The starting design is an 83-residue helical minibinder against a barstar (barnase inhibitor) domain-containing protein from Bacillaceae. It sits with its second and third helices, and the loop between them, against a largely helical patch of the target. Nothing here is measured: every structure and every effect on binding is a prediction.

Target sequence: MIKNKIYNISQSEIAKLKDQMISDTSLFLVEIDGEKIQTWKEYITEVETKFEFPRSCEFMEDRYLDWITDLTWFEEGKYKENKIDKFAIIIFKYSEFCVNKLSTKVEIIEDFYETILPFWEEEVQRVVVGGKPKSFNLYLVDYIISFRVKQLKHALVR

Starting binder: MSLYEALEKFEEKMDSKEWRKGQLEVVFEILKLGGRNEFLREIAKFLERVGEAIKNGENLEEYRKELEKLMEELKEKIKKAEQ

The two are predicted to dock like this:
């Protein structure tokens, strides 16, 4: 059973995992230099470019979520023979990622554990005809955060 | 550490050189709670405003009062959720 997570990981630990990731031809790896990403627009530009989205999100969160929960272009064209079924995003220097836009930093991470990771872990097989779960993990380097898909309770609001 | 405790520590740190560290610890606690929570996002936006005020050398008294109101609102939301 696939368990998609957000990992808080040290530089030395991610270096070891990255060696394994690079050698796996069925894994698509996106690396982000967190200190270079300070705004929503910078984040979307980076992700749509590195994930090779078929069309621009025009900085709209809904379009970003649609593309990153689609990923069907990895099943055709130049990646077809790789049989991509695993995705990983590494954000280096996470403490500097959106450091002056804290609500943006929160929103981006919440999109992963509220929507993106649960979609690929399980929801896709219920809502997409022929949909199959995919490994999709987020690695936050130099900051201690550990999340599970179902660990969220909103005792404060709901 | 709880979100409430992180906010208490931020209140202590906002007049010091460690204010940025205090902000990040609050954000860490917000993310541990998770969800698309409007009130938690308000807290993050408030921290942004305090950070700008600190960088601009503004008087922080009004921000401290606002922080204390947010902390009281947080207490009420916790109490309500436990019912």
């Amino acid at each position: 059973m696939i368990k998609n997570k957000i990992y808080n990981i040290s530089q030395s630990e991610i270096a070891k995992l990255k060696d394994q990731m690079i050698s796996d031809t069925s894994l698509f790896l996106v690396e982000i230099d967190g200190e270079k990403i300070q705004t929503w627009k910078e984040y979307i530009t980076e992700v749509e470019t590195k994930f090779e989205f078929p069309r621009s999100c025009e900085f709209m969160e809904d379009r970003y979520l649609d593309w990153i929960t689609d990923l069907t272009w990895f099943e055709e064209g130049k990646y077809k023979e790789n049989k991509i079924d695993k995705f990983a995003i590494i954000i280096f220097k996470y403490s500097e990622f959106c450091v002056n836009k804290l609500s943006t930093k929160v929103e981006i991470i919440e999109d992963f554990y509220e929507t993106i990771l649960p979609f690929w872990e399980e929801e896709v097989q219920r809502v997409v005809v022929g949909g199959k779960p995919k490994s999709f993990n987020l690695y936050l380097v130099d900051y201690i955060i550990s999340f599970r898909v179902k660990q969220l309770k909103h005792a404060l609001v709901r | 550490m709880s979100l409430y405790e992180a906010l208490e520590k931020f209140e202590e740190k906002m007049d010091s050189k460690e204010w940025r560290k205090g902000q990040l610890e609050v954000v860490f606690e917000i993310l541990k709670l998770g969800g698309r929570n409007e009130f938690l996002r308000e807290i993050a936006k408030f921290l942004e405003r305090v950070g700008e005020a600190i960088k601009n050398g503004e008087n922080l008294e009004e921000y401290r009062k606002e922080l204390e109101k947010l902390m009281e609102e947080l207490k009420e939301k916790i109490k309500k959720a436990e019912q």

In the middle of the interface, binder Q23, V27, A44 and L47 surround target L102, while binder I30 and L31 cover target V106. At one end, binder R36 and R41 pair with target D111 and E110. At the other, binder R20 and K55 hydrogen-bond to target N100. Each candidate carries one or two replacements in the binder and is compared with the parent sequence, meaning the best design so far.

The first candidate is R49K, and its predicted effect on binding is unfavorable. Neither arginine nor lysine at this helix 3 position keeps a steady contact with the target, and the charge is the same. The binder shifts its pose, but local contacts don't explain the loss.

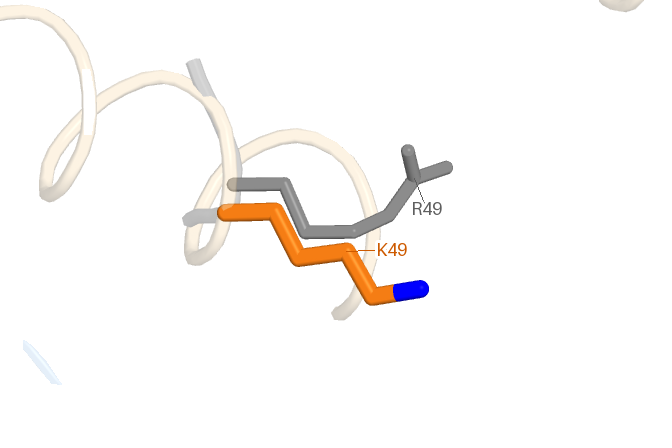
R49K, with no target residue near enough to draw; close-ups show the old side chain in gray, the new in orange and target residues in blue. Only one of the repeated predictions is pictured each time, with dashes for its possible hydrogen bonds; the text follows the consensus of the predictions, so the two can differ.

K45S renders the binder much less potent in the prediction. The helix 3 lysine rests against target S103, and with serine the complex has no reliable placement. Serine has less reach and a lower helix propensity, either of which could matter.

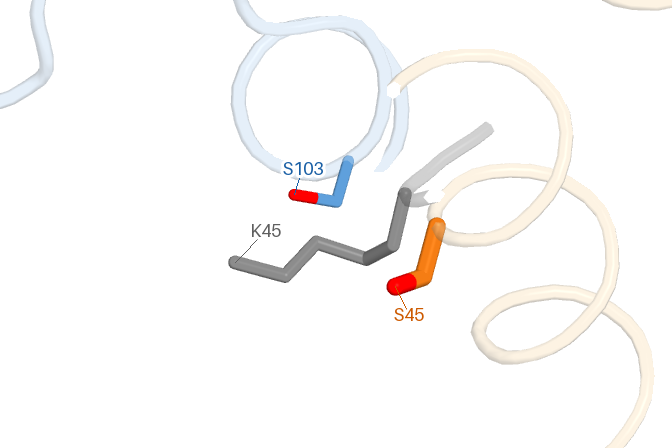
K45S beside target S103.

Honestly, the K55Q mutant looks like an improvement in modelled binding. The lysine on helix 3 hydrogen-bonds to target N100, whereas glutamine only grazes it. That bond is evidently dispensable, though the contacts don't show where the gain comes from. K55Q joins the parent sequence.

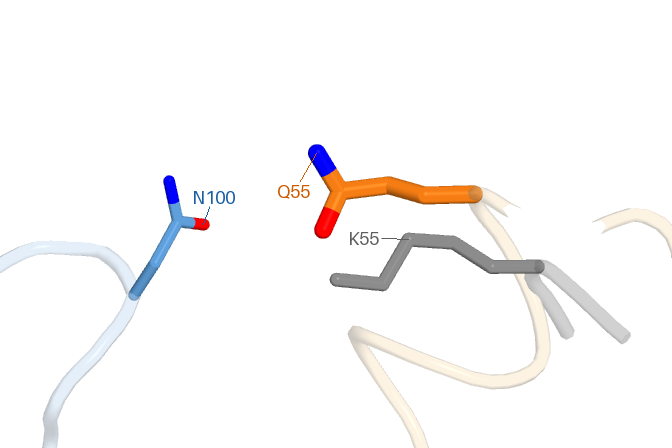
K55Q beside target N100.

With R36Y and R41Y together, expected binding is sharply reduced. In the parent sequence, loop residue R36 forms a salt bridge with target D111 and leans on E114, while R41 on helix 3 pairs with target E107 and E110. The double tyrosine finds no dependable pose. Losing positive charge against such an acidic patch is the likely cause, but the blame can't be divided.

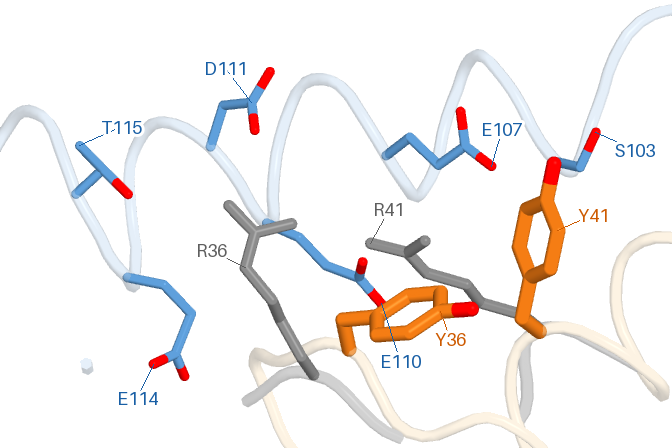
R36Y and R41Y, overlaid on the earlier pose, with target E107, E110, D111 and E114.

Introducing K32E lowers predicted affinity a great deal. This helix 2 lysine merely brushes target L156, yet the glutamate version can't be placed with confidence. So light a contact doesn't account for that. Extra negative charge may suit the acidic target surface poorly.

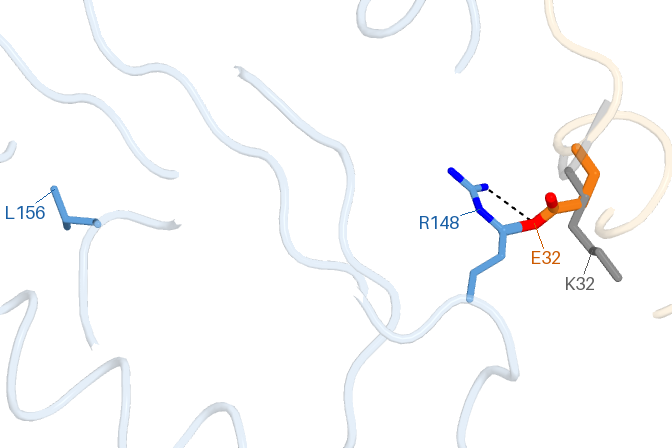
K32E with target R148 and L156.

Computed affinity after Q23F stands far below that of the parent sequence. The glutamine on helix 2 lies against target L102, and phenylalanine leaves the binding mode unresolved. An aromatic ring sounds like a natural partner for leucine, but it may be too bulky and rigid here.

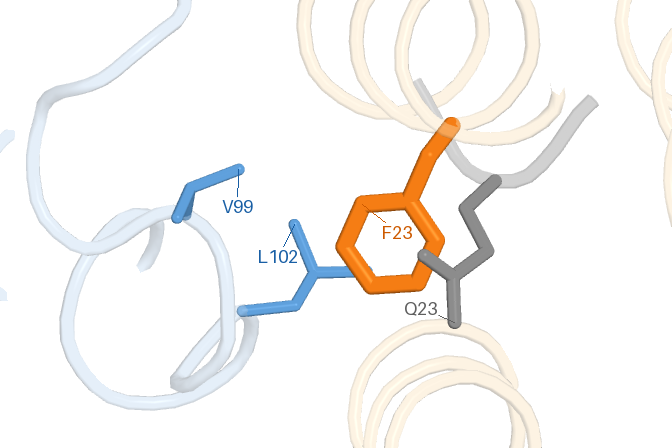
Q23F with target V99 and L102.

For V27I plus L47S, the predicted effect is strongly unfavorable. V27 on helix 2 touches target L102 and K105, and L47 on helix 3 meets L102 from its own side. No convincing complex emerges once both change. Isoleucine might crowd the site, or serine might strip away its hydrophobic cover; this pair can't tell us which.

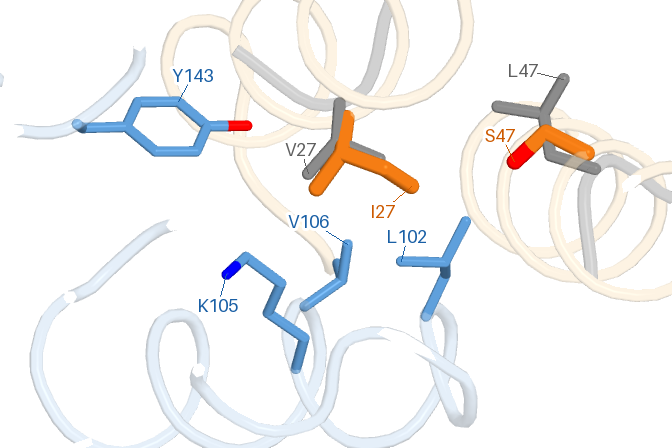
V27I and L47S, overlaid on the earlier pose, with target L102, K105 and V106.

Y4W makes the binder a far weaker one in the model. Y4, on helix 1, has no lasting target contact, yet with tryptophan the docking becomes uncertain. The interface offers no explanation, although the larger ring could disturb the binder's own fold.

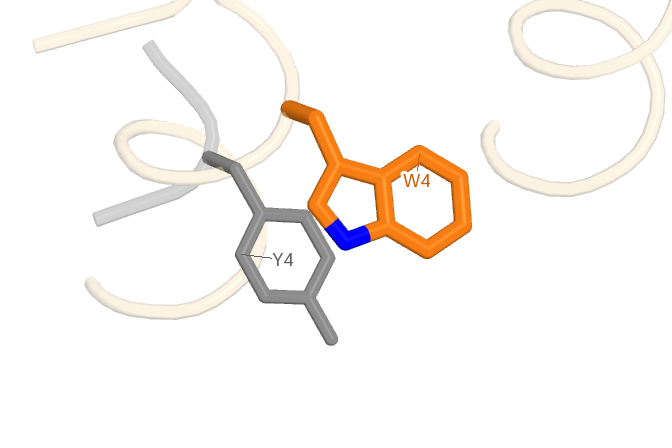
Y4W, with no target residue within drawing range.

The K45L mutant looks like a big step backward for predicted binding. As with serine, the lysine's contact with target S103 gives way to an unsettled complex. Leucine favors helices, so helix propensity can't explain both results. Lysine's length or charge is the better guess.

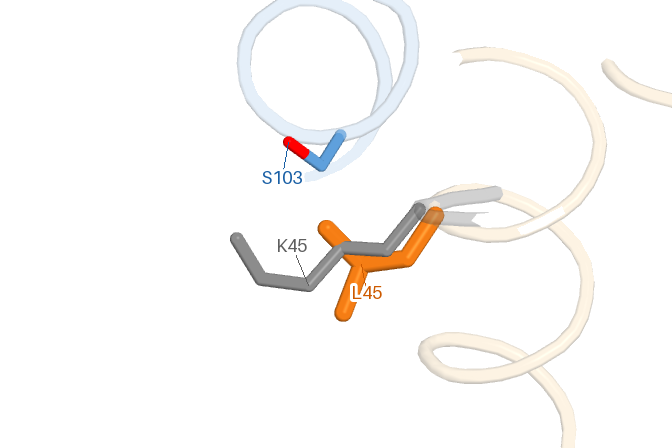
K45L beside target S103.

After L31I, modelled binding is greatly reduced. In the parent sequence, this helix 2 leucine nestles against target V106, I109 and L156, while isoleucine yields no trustworthy pose. The two are equally large and both hydrophobic, which suggests shape matters: isoleucine branches closer to the backbone.

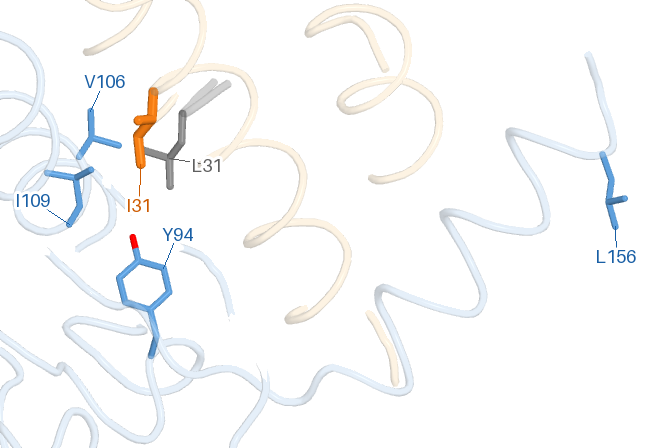
L31I with target V106, I109 and L156.

Introducing F28D and R49K together raises predicted affinity. F28 on helix 2 rests on target L152 in the parent sequence, whereas aspartate keeps no steady contact. Position 49 stays out of contact, and the pose moves. Giving up a hydrophobic contact doesn't explain a gain. R49K alone hurt earlier, which hints at F28D, but that was before K55Q and F28D is never tested alone. Both replacements are carried forward.

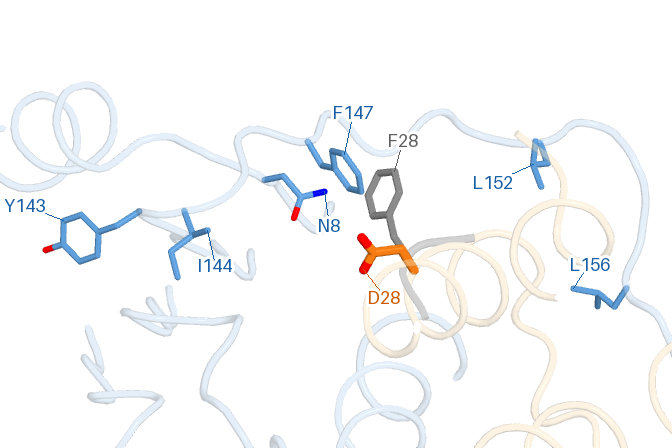
F28D with target Y143, F147, L152 and L156.

Expected affinity after L33A stands about level with that of the parent sequence. The helix 2 leucine only skims target L156, and alanine lets go of it, so that contact seems to add little. The parent sequence keeps its leucine.

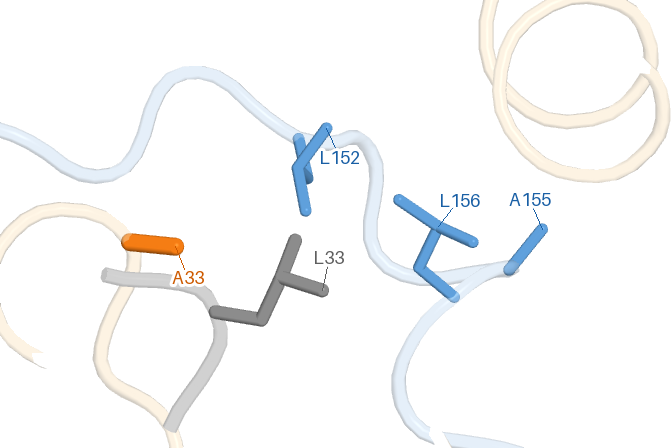
L33A with target L152, A155 and L156.

L31A has a heavily unfavorable predicted effect. Leucine covers target V106 and I109, but alanine retains only I109. The binder repositions, bringing its V27 onto target K105 and V106. Meanwhile, binder R20 loses its hydrogen bond to N100, and binder R36 loses its hold on E114 and T115. Taken with L31I, this suggests that leucine's particular fit helps seat the whole interface.

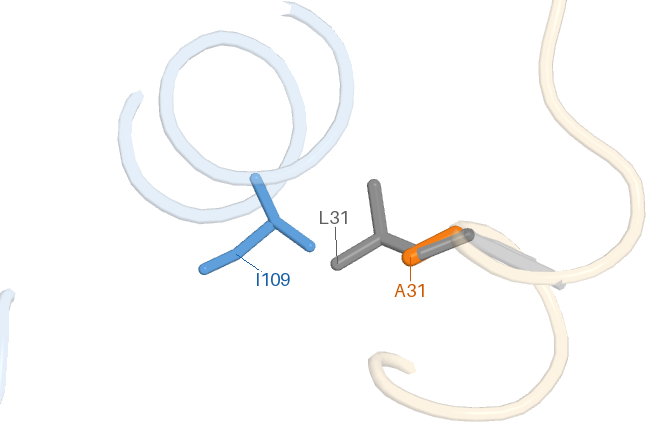
L31A with target I109, the old binder overlaid on the new pose.

R36H combined with A44I leaves the binder less potent, as modelled. Histidine hydrogen-bonds to target E114 and still lies against it, but lacks the arginine's salt bridge to D111 and hydrogen bond to T115. Isoleucine on helix 3 extends alanine's contact with target S103 to L102 and V106.

The pose shifts as well. The binder's G35 backbone trades target E114 for E110, and its E48 gains packing against S103, but its I30 leaves V106 and its R41 stops packing against E107. The lost charge or the added bulk could each be responsible.

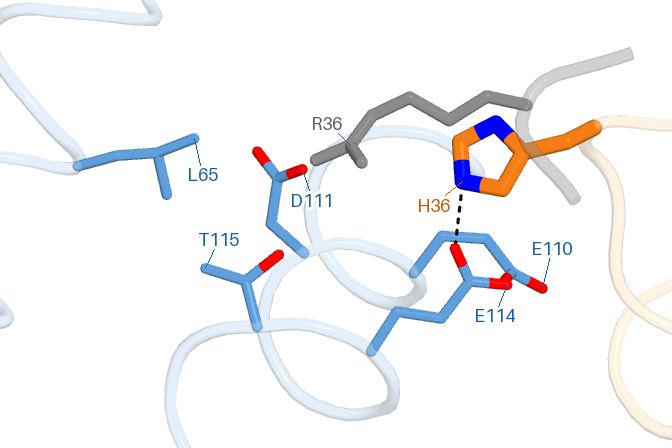
R36H with target E110, D111, E114 and T115.

The mutant carrying N37W and E48H looks like a major step backward in the prediction. Loop residue N37 has no stable target contact. E48 on helix 3, however, lies against target K101 and hydrogen-bonds to the backbone of L102 and S103 and to the S103 side chain. The candidate has no well-defined pose. Histidine would struggle to reproduce that carboxylate network, though the tryptophan may also contribute.

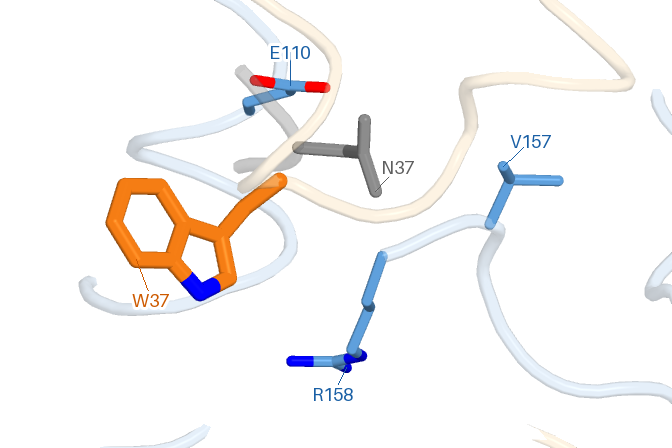
N37W, overlaid on the earlier pose, with target E110, V157 and R158.

With G35K, predicted binding is reduced. The loop glycine hydrogen-bonds through its backbone to target E114, while lysine makes only glancing contact with E110, Y113 and E114. Binder R36 picks up a backbone bond to E114, plus packing and a salt bridge with E110, yet these don't compensate. The loop may need glycine's backbone freedom more than another positive charge.

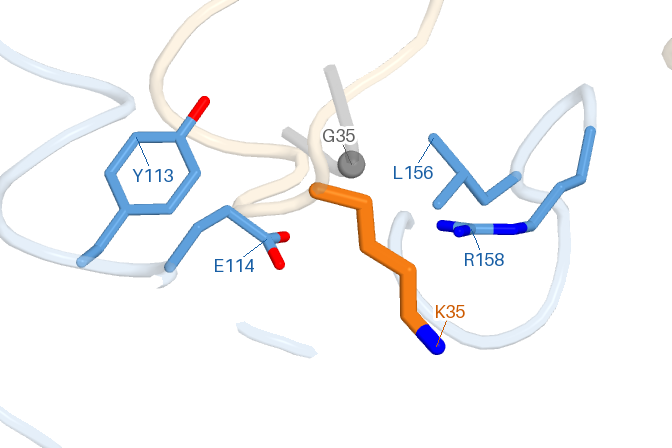
G35K with target Y113, E114, L156 and R158.

Introducing D28N and Q55L lowers computed affinity substantially. Asparagine at 28 stays clear of the target, as aspartate does, and leucine at 55 grazes target N100, as glutamine does. The pose changes, but these contacts don't say why, or which replacement matters.

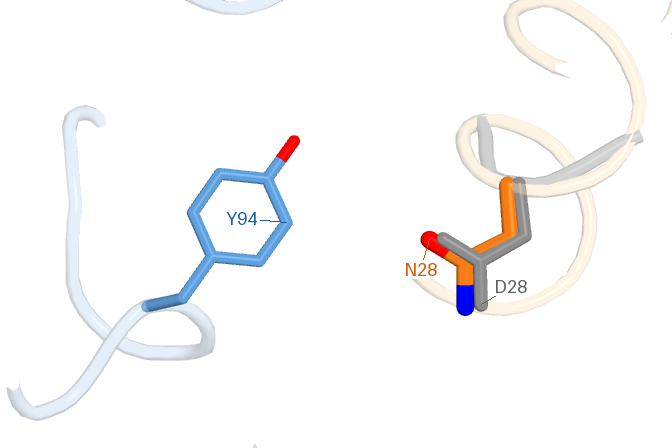
D28N with target Y94, the old binder overlaid on the new pose.

The best design overall therefore carries F28D, R49K and K55Q. It is predicted to bind far better than the start, with a confidently modelled interface. The central contacts largely survive, while those with target Y143 are gone and binder L74 on helix 4 now touches target V157.

Final binder: MSLYEALEKFEEKMDSKEWRKGQLEVVDEILKLGGRNEFLREIAKFLEKVGEAIQNGENLEEYRKELEKLMEELKEKIKKAEQ

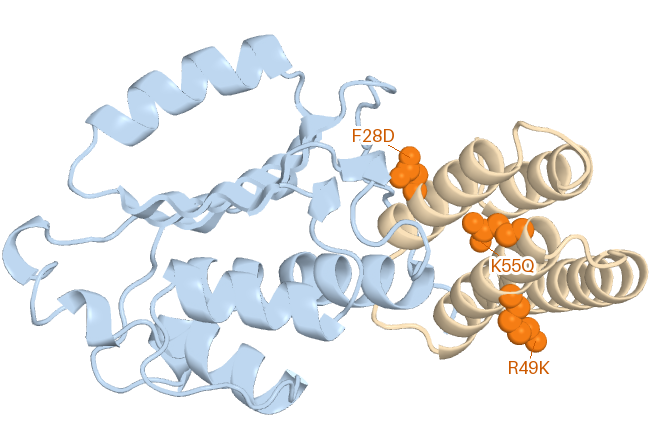
The final complex, with the target in pale blue, the binder in pale orange and the side chains that differ from the start as orange spheres.

For this target, the predictions favor a closely fitted hydrophobic center with polar anchors around it. Target V106 and I109 want leucine at binder position 31, with I30 alongside. Target L102 is well served by binder Q23, V27 and L47, and the S103 region by a small A44, a long, charged K45 and the carboxylate of E48. The acidic stretch from target E107 to E114 suits arginines at binder 36 and 41, with glycine at 35, while binder R20 holds target V99 and N100. Support for positions 27, 36, 41, 44, 47 and 48 comes from contacts and paired replacements only, and for 20 and 30 from contacts alone.

At the binder's rim, the predictions favor glutamine over lysine at 55, and D28 together with K49, while position 33 tolerates alanine. They argue against extra bulk around target L102, reshaping or shrinking L31, removing the positive charges that face the acidic patch, glutamate at 32 and tryptophan at 4.